Nanobody variants against a ketosteroid isomerase-like protein

A tryptophan on a helix, set among glutamates and other aromatic residues, marked the site studied on the target, a ketosteroid isomerase-like protein from Actinomycetes.

Target sequence: MISAQKTIEAHLAAIAGRDLEAYAETLHDDVIVVLPNGKTLEGREAVLEFHREWFSELDWTQKMCRIWEKETEGTLVSVYEADYHEGDYHARNLVSLVFTRVGDAWLLLHDQNTRL

Starting nanobody: QVQLVESGGGMVQPGGSLRLSCAASGFGFRYRAMSWVRRAPGKGPEWVSTIEGGTGTTYYADSVKGRFTISRDNAKNTLYLQMNSLKPEDTALYYCARNAFGYSSPDDIAHWGQGTQVTVSS

Folding the sequences together gives this model.
């Protein structure tokens, strides 16, 4: 059984490395991502299209610092403070990640970004 | 390197028109949201307008709605601002701006040009 912790580590490493293929392997088919501007990406294809474009850009950096986490049966919620830089733009976001168990795997179901 | 070079500013009488241009290079222009921001003498930056990449959806500050039109030519990597019915309060340094990736709100500006001066005086 792959642990939820191994999936979340792979998910964060894929973002840090701009590795779209590795990122895609951590997604639930029904994943939802809510961006800091309130735009919602629904489903695997929309989420991958956004991240393909984002990972192709080299002009940004992001540091993720976990601030709390809770695992129950079948669900892991992990919350990060993200420090994002692109050119003169700087944002800090609260990133809430919800992973759910699907068979022997854990997959990202919801990614909520709240502008701080 | 991201470069944004504005042109088309100048002096015009109230009620006149000007068209600003911004030549963009060093990034994928077609799908990137782009904005105009202005800075009047002694004041902080004021967002004017944004045009989204892809869809081309446009947004305007209330102070310029109906008078200004933002547009883009993706083949020429150029952003435009058509300014009609100009008023003295439109006097400002106008900056071409590139939004942060995936962001299109007035506060989401990642890169700035050098600015082009627009002066509206009687």
């Amino acid at each position: 059984m792959i642990s939820a912790q191994k999936t979340i580590e792979a998910h964060l490493a894929a973002i840090a490395g701009r590795d779209l293929e590795a990122y895609a392997e951590t997604l639930h088919d029904d994943v939802i991502v809510v961006l800091p501007n309130g735009k919602t990406l629904e489903g695997r294809e929309a989420v991958l299209e956004f991240h393909r474009e984002w990972f192709s850009e080299l002009d940004w950096t992001q540091k993720m610092c976990r601030i709390w986490e809770k695992e129950t049966e079948g669900t892991l919620v992990s919350v990060y403070e993200a420090d994002y830089h692109e050119g003169d733009y700087h944002a800090r976001n609260l990133v809430s990640l919800v992973f759910t168990r699907v068979g022997d795997a854990w997959l990202l179901l919801h990614d909520q970004n709240t502008r701080l | 390197q991201v470069q944004l070079v504005e042109s088309g500013g100048g002096m015009v009488q109230p009620g006149g028109s000007l068209r600003l241009s911004c030549a963009a290079s060093g990034f994928g222009f077609r799908y990137r949201a782009m904005s105009w921001v202005r800075r009047a003498p002694g004041k902080g930056p004021e967002w004017v307008s944004t045009i989204e990449g892809g869809t081309g959806t446009t947004y305007y500050a209330d102070s310029v709605k109906g008078r200004f039109t933002i547009s883009r030519d993706n083949a020429k990597n150029t952003l435009y601002l058509q300014m009609n019915s100009l008023k003295p309060e439109d006097t400002a340094l106008y900056y071409c701006a590139r939004n942060a990736f995936g962001y299109s709100s007035p506060d989401d500006i990642a890169h700035w040009g050098q600015g082009t001066q627009v002066t509206v005086s009687s």

The structures and binding effects here were all computed, so they are plausible estimates rather than measurements. Residues were numbered sequentially along each chain, not by an antibody scheme. Each mutant was built on and compared with the baseline, the best design up to that point.

With A100D in CDR3, predicted affinity decreased sharply. The binder's alanine had rested against target Y89, whereas the mutant could not be placed reliably on the target. A charged group probably suited neither that ring nor the nearby target E86.

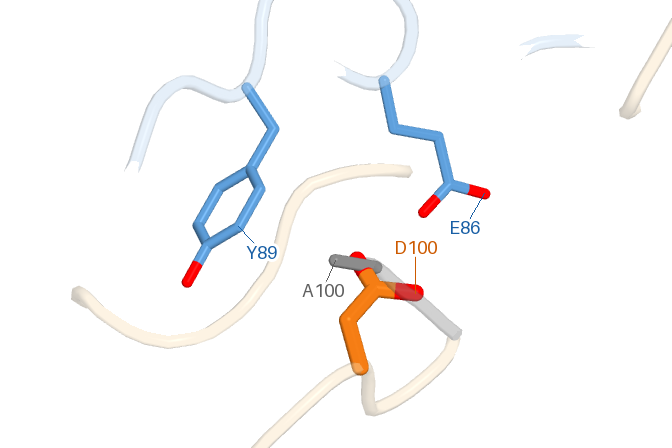
A100D beside target E86 and Y89, with the old side chain gray, the new one orange and target residues blue. Dashes in these pictures mark polar contacts in a single prediction; the discussion ignores those that don't recur across predictions.

A110S in CDR3 raised computed binding and became the baseline. Serine kept alanine's contact with target E86 and its backbone hydrogen bond to target D88, and added a hydrogen bond to E86. That gain may have outweighed the loss of the bond between binder H111 and target D59.

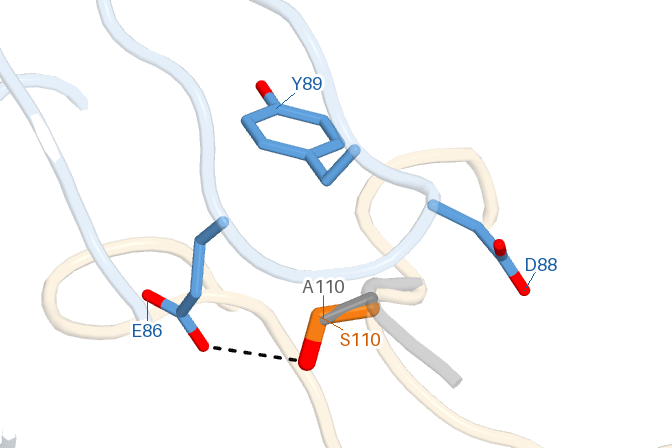
A110S with target E86, D88 and Y89.

R32H/D108A was expected to help, and both replacements were kept. In CDR1, arginine's salt bridges to target E57 and E86 gave way to a histidine lying against E57 and hydrogen bonding to it. In CDR3, alanine still touched target Y89 but lacked aspartate's hydrogen bond to it and salt bridge to target R115. Binder A100, G102 and S105 gained contacts with target E86, N37 and R115, respectively. The loop may have settled better, though neither replacement could be credited alone.

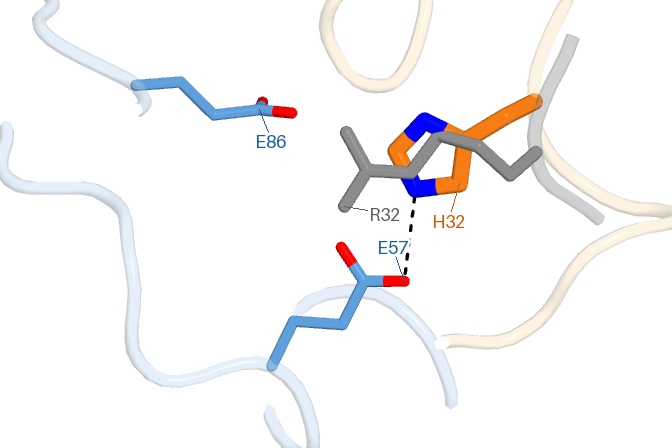
R32H with target E57 and E86.

G102R in CDR3 left predicted affinity about level and was not kept. Arginine reached target P36, F50 and W54, but the backbone-to-backbone bond with target N37 disappeared. Binder F101 also lost contact with target E57, and binder S110 its hydrogen bond to target E86, so gains and losses perhaps cancelled.

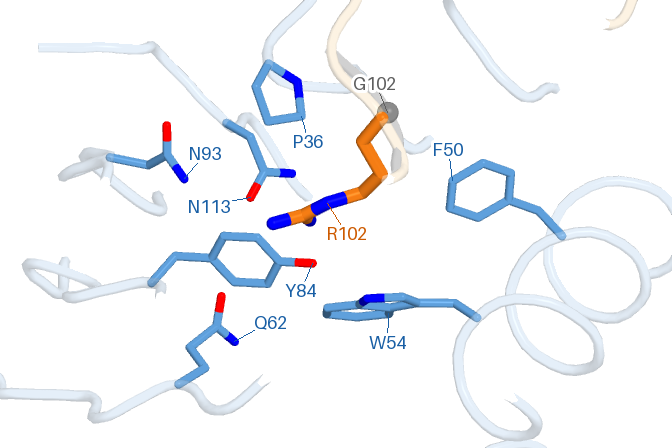
G102R among target residues including P36, F50 and W54.

Computed binding went down with F101I/S110Q, both in CDR3. Isoleucine retained phenylalanine's contacts with target F50, E53 and W54, but lost E57 and the backbone hydrogen bond to E86. Glutamine touched target E86 without serine's bonds to E86 and D88, and binder H32 shifted from target E57 to E53. Either replacement could have been responsible.

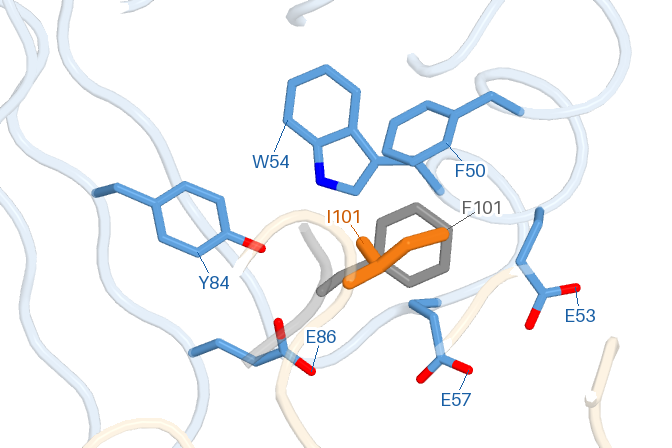
F101I with target F50, E53, W54, E57, Y84 and E86.

N99I in CDR3 increased predicted affinity and joined the baseline. Both side chains only grazed target E86, so direct contact did not explain the gain. Binder S104 acquired a hydrogen bond to target N37 while binder S105 lost one to target R115, suggesting an effect on loop shape.

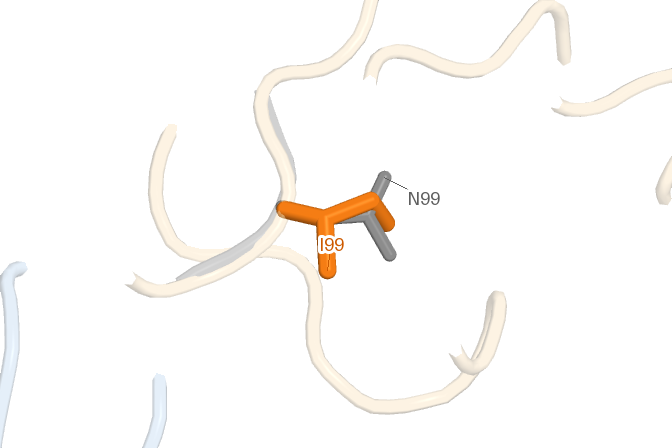
N99I, with no target residue near enough to draw.

Y31R/A100R was expected to hurt badly. In CDR1, arginine stayed against target E53 and traded tyrosine's hydrogen bond to target E49 for a salt bridge to E57. Binder R100 kept target Y89 but exchanged E86 for Y84, to which it hydrogen bonded. Binder G28, E52 and G102 lost bonds to target E57, K39 and N37, respectively. Crowding at position 100 was plausible, but the pair did not isolate it.

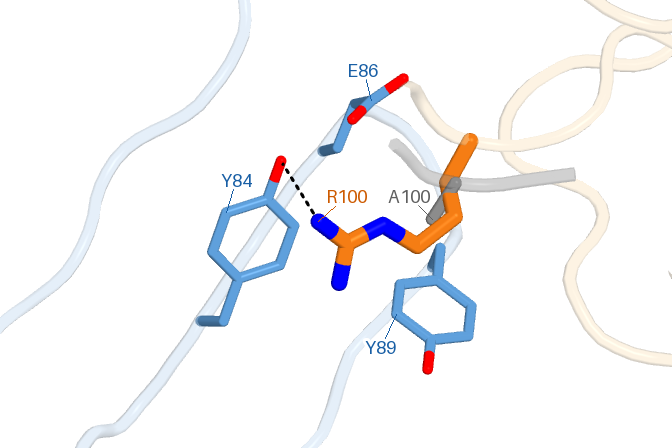
A100R with target Y84, E86 and Y89.

After A33S in CDR1, computed binding was essentially unchanged, and the baseline stood. Neither residue made lasting contact with the target, so the added hydroxyl apparently had no partner there.

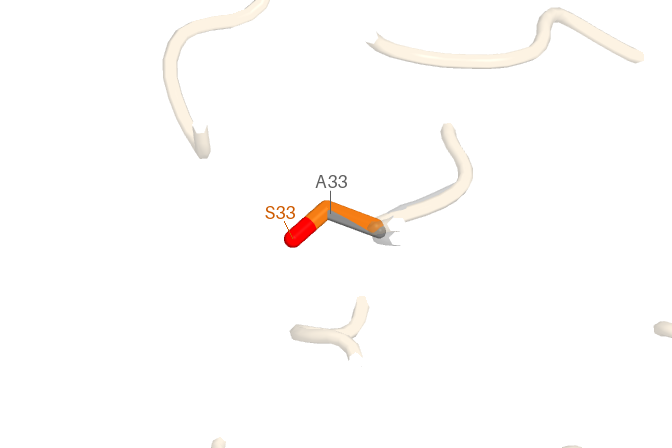
A33S, with no target residue in drawing range.

G53A in CDR2 made little difference to predicted affinity and was set aside. Like glycine, alanine did not consistently reach the target.

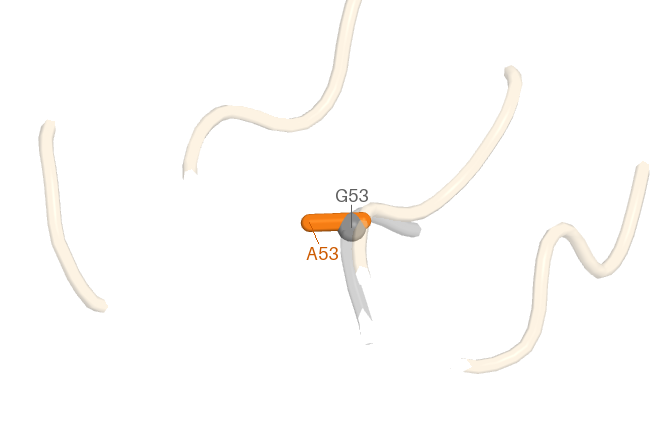
G53A, with no target residue close enough to show.

S110N sent computed binding down steeply. Asparagine hydrogen bonded to target E86, including its backbone, but lost serine's close fit against that residue and the backbone bond to target D88. New contacts from binder Y31 and E52 did not compensate. The larger side chain probably held the two backbones apart, consistent with the same bond's absence in the glutamine mutant.

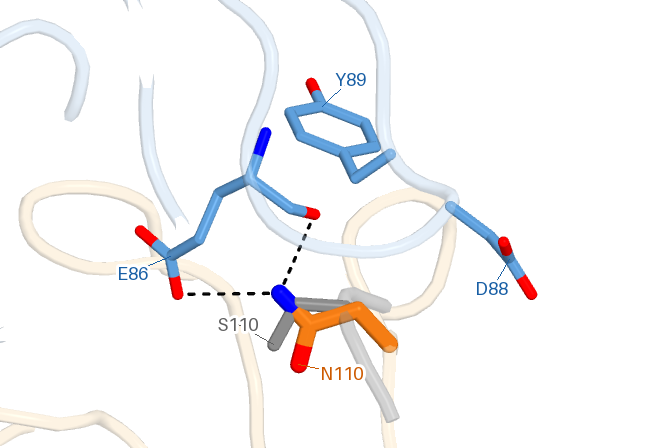
S110N with target E86, D88 and Y89.

For A100N, predicted affinity decreased greatly. Alanine had nestled against target E86 and Y89, and no dependable arrangement of the complex emerged with asparagine. Since this side chain is neutral, charge alone could not explain the results at position 100. A need for a small, nonpolar residue fitted all three replacements.

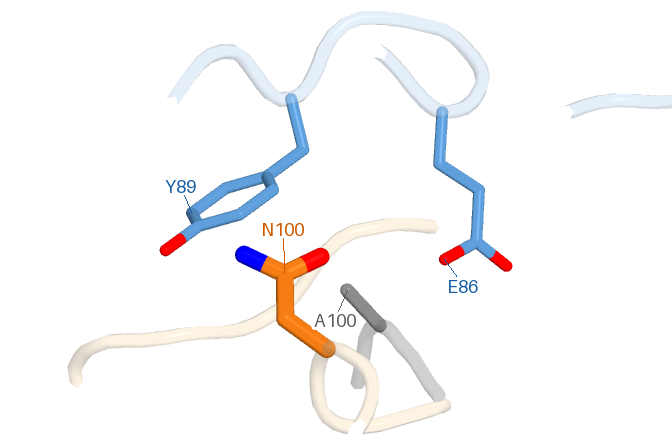
A100N with target E86 and Y89.

I109T in CDR3 was expected neither to help nor to hurt, and isoleucine stayed. Both residues merely brushed target D88 and Y89, which may be why added polarity mattered little.

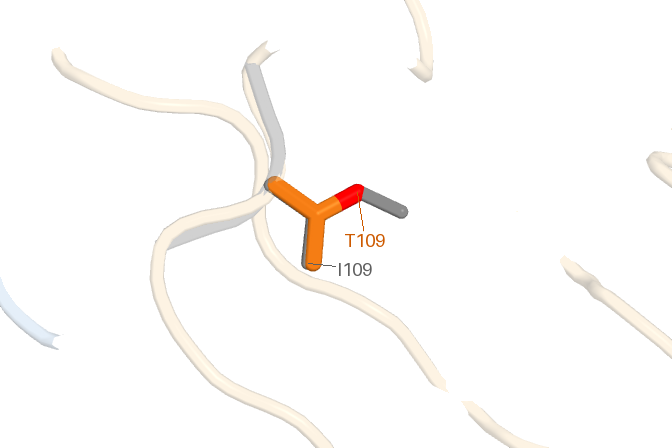
I109T, with no target residue near enough to draw.

F27G in CDR1 lowered computed binding. Phenylalanine had made only glancing contact with target E57, and glycine made no steady contact. Binder S110 lost its hydrogen bond to target E86, but that had also happened with G102R at no net cost. The ring may instead have supported the binder's own structure.

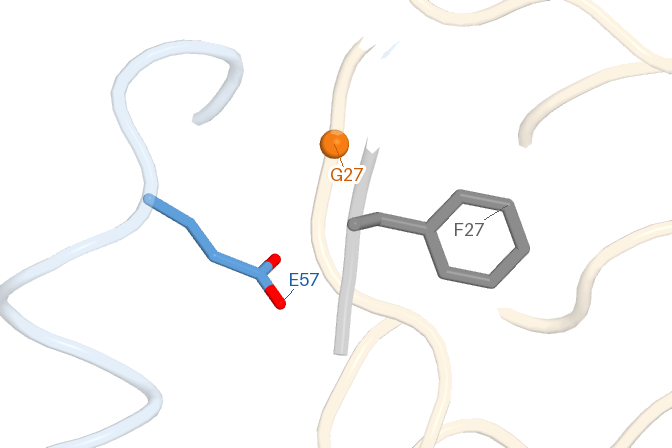
F27G with target E57.

Predicted affinity decreased with R98N in CDR3. Arginine had formed salt bridges to target D59 and E86. The mutant sat differently on the target, with asparagine against target N37 and a backbone hydrogen bond between them. The positive charge had probably helped orient the binder on the acidic patch.

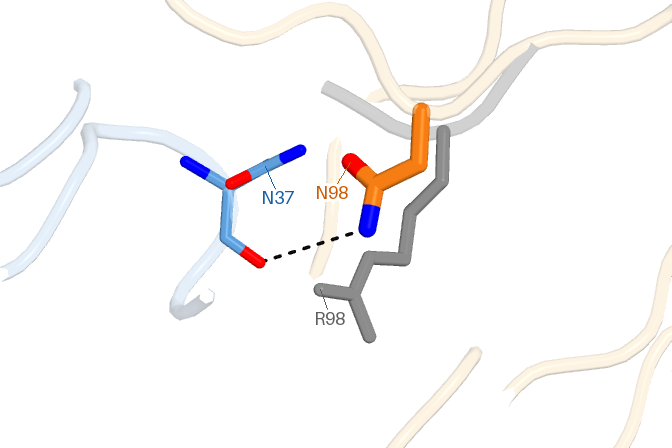
R98N with target N37, the old binder overlaid on the new pose.

G28T in CDR1 held computed binding roughly steady and was not adopted. Glycine's backbone hydrogen bond to target E57 became a faint touch, and binder Y31, E52 and A100 lost contacts with target E49, K39 and E86, respectively. The contacts did not explain why this cost so little.

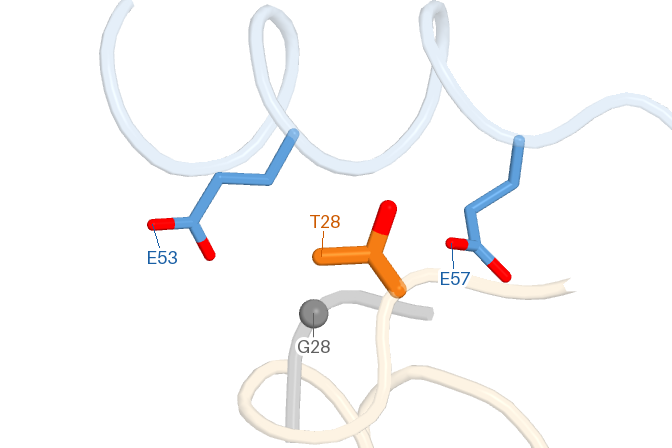
G28T with target E53 and E57.

D107V in CDR3 was expected to hurt. Aspartate had formed a salt bridge with target R115, whereas valine only skimmed target Y89. The missing charge pair was the likely cause.

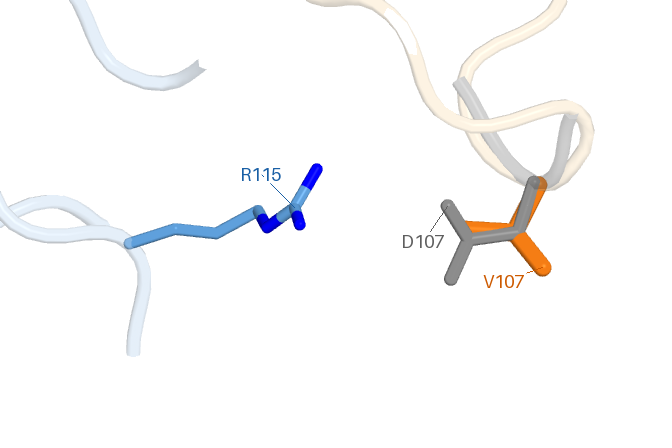
D107V with target R115.

F101S/D107P brought a large decrease in predicted affinity. Serine hydrogen bonded to target E57 and E86 but gave up the ring's packing against target F50, E53, W54 and E57. Proline lost the salt bridge to target R115. Binder Y103 also came away from target Y84 and A91, and binder G28 lost its bond to target E57. Lost nonpolar contact, lost charge and a constrained backbone could all have contributed.

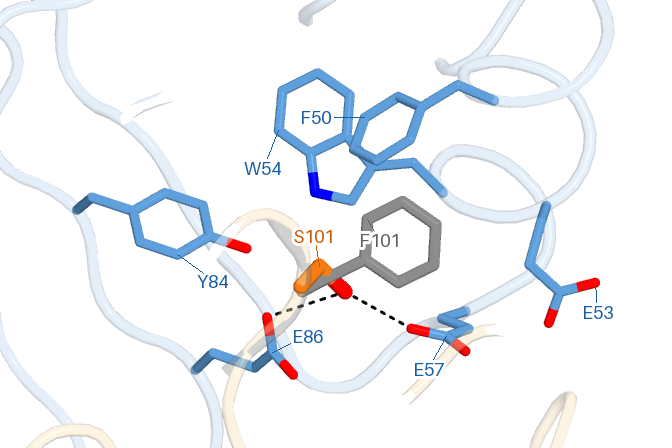
F101S with target F50, E53, W54, E57, Y84 and E86.

The best design overall carried R32H/N99I/D108A/A110S. Its predicted affinity was far above that of the start, and its interface was modelled with confidence.

Final nanobody: QVQLVESGGGMVQPGGSLRLSCAASGFGFRYHAMSWVRRAPGKGPEWVSTIEGGTGTTYYADSVKGRFTISRDNAKNTLYLQMNSLKPEDTALYYCARIAFGYSSPDAISHWGQGTQVTVSS

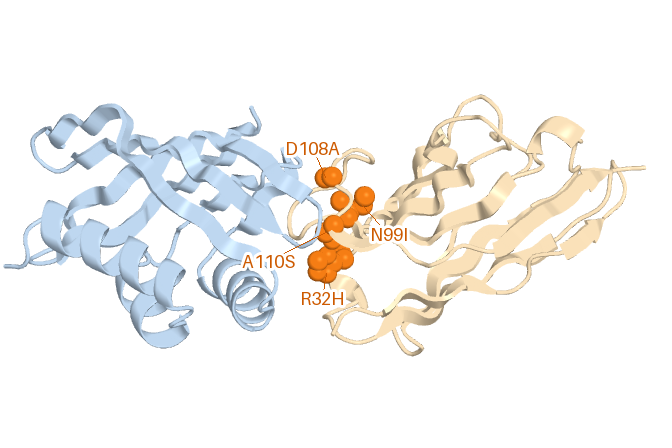
The final complex, with the target pale blue, the binder pale orange and side chains differing from the start as orange spheres.

The predictions favored an interface carried mainly by CDR3, with matched charges and aromatic packing. Binder R98 paired with target D59 and E86, and binder D107 with target R115. Binder F101 lay against the target helix bearing F50, E53 and W54. Binder Y103, never varied, contacted target P36, Y84, Y89, A91 and R115.

Near target E86, D88 and Y89, the predictions favored small binder residues: alanine at 100 and serine at 110, the latter adding a hydrogen bond while preserving the backbone pairing. They also preferred isoleucine to asparagine at 99, and histidine at 32 together with alanine at 108. The replacements tried at binder positions 28, 33, 53, 102 and 109 made little difference. The changes to avoid, by these predictions, were larger polar or charged residues at 100, amide side chains at 110, loss of charge at 98 or 107, and removal of the aromatic ring at 27 or, on evidence from double mutants only, at 101.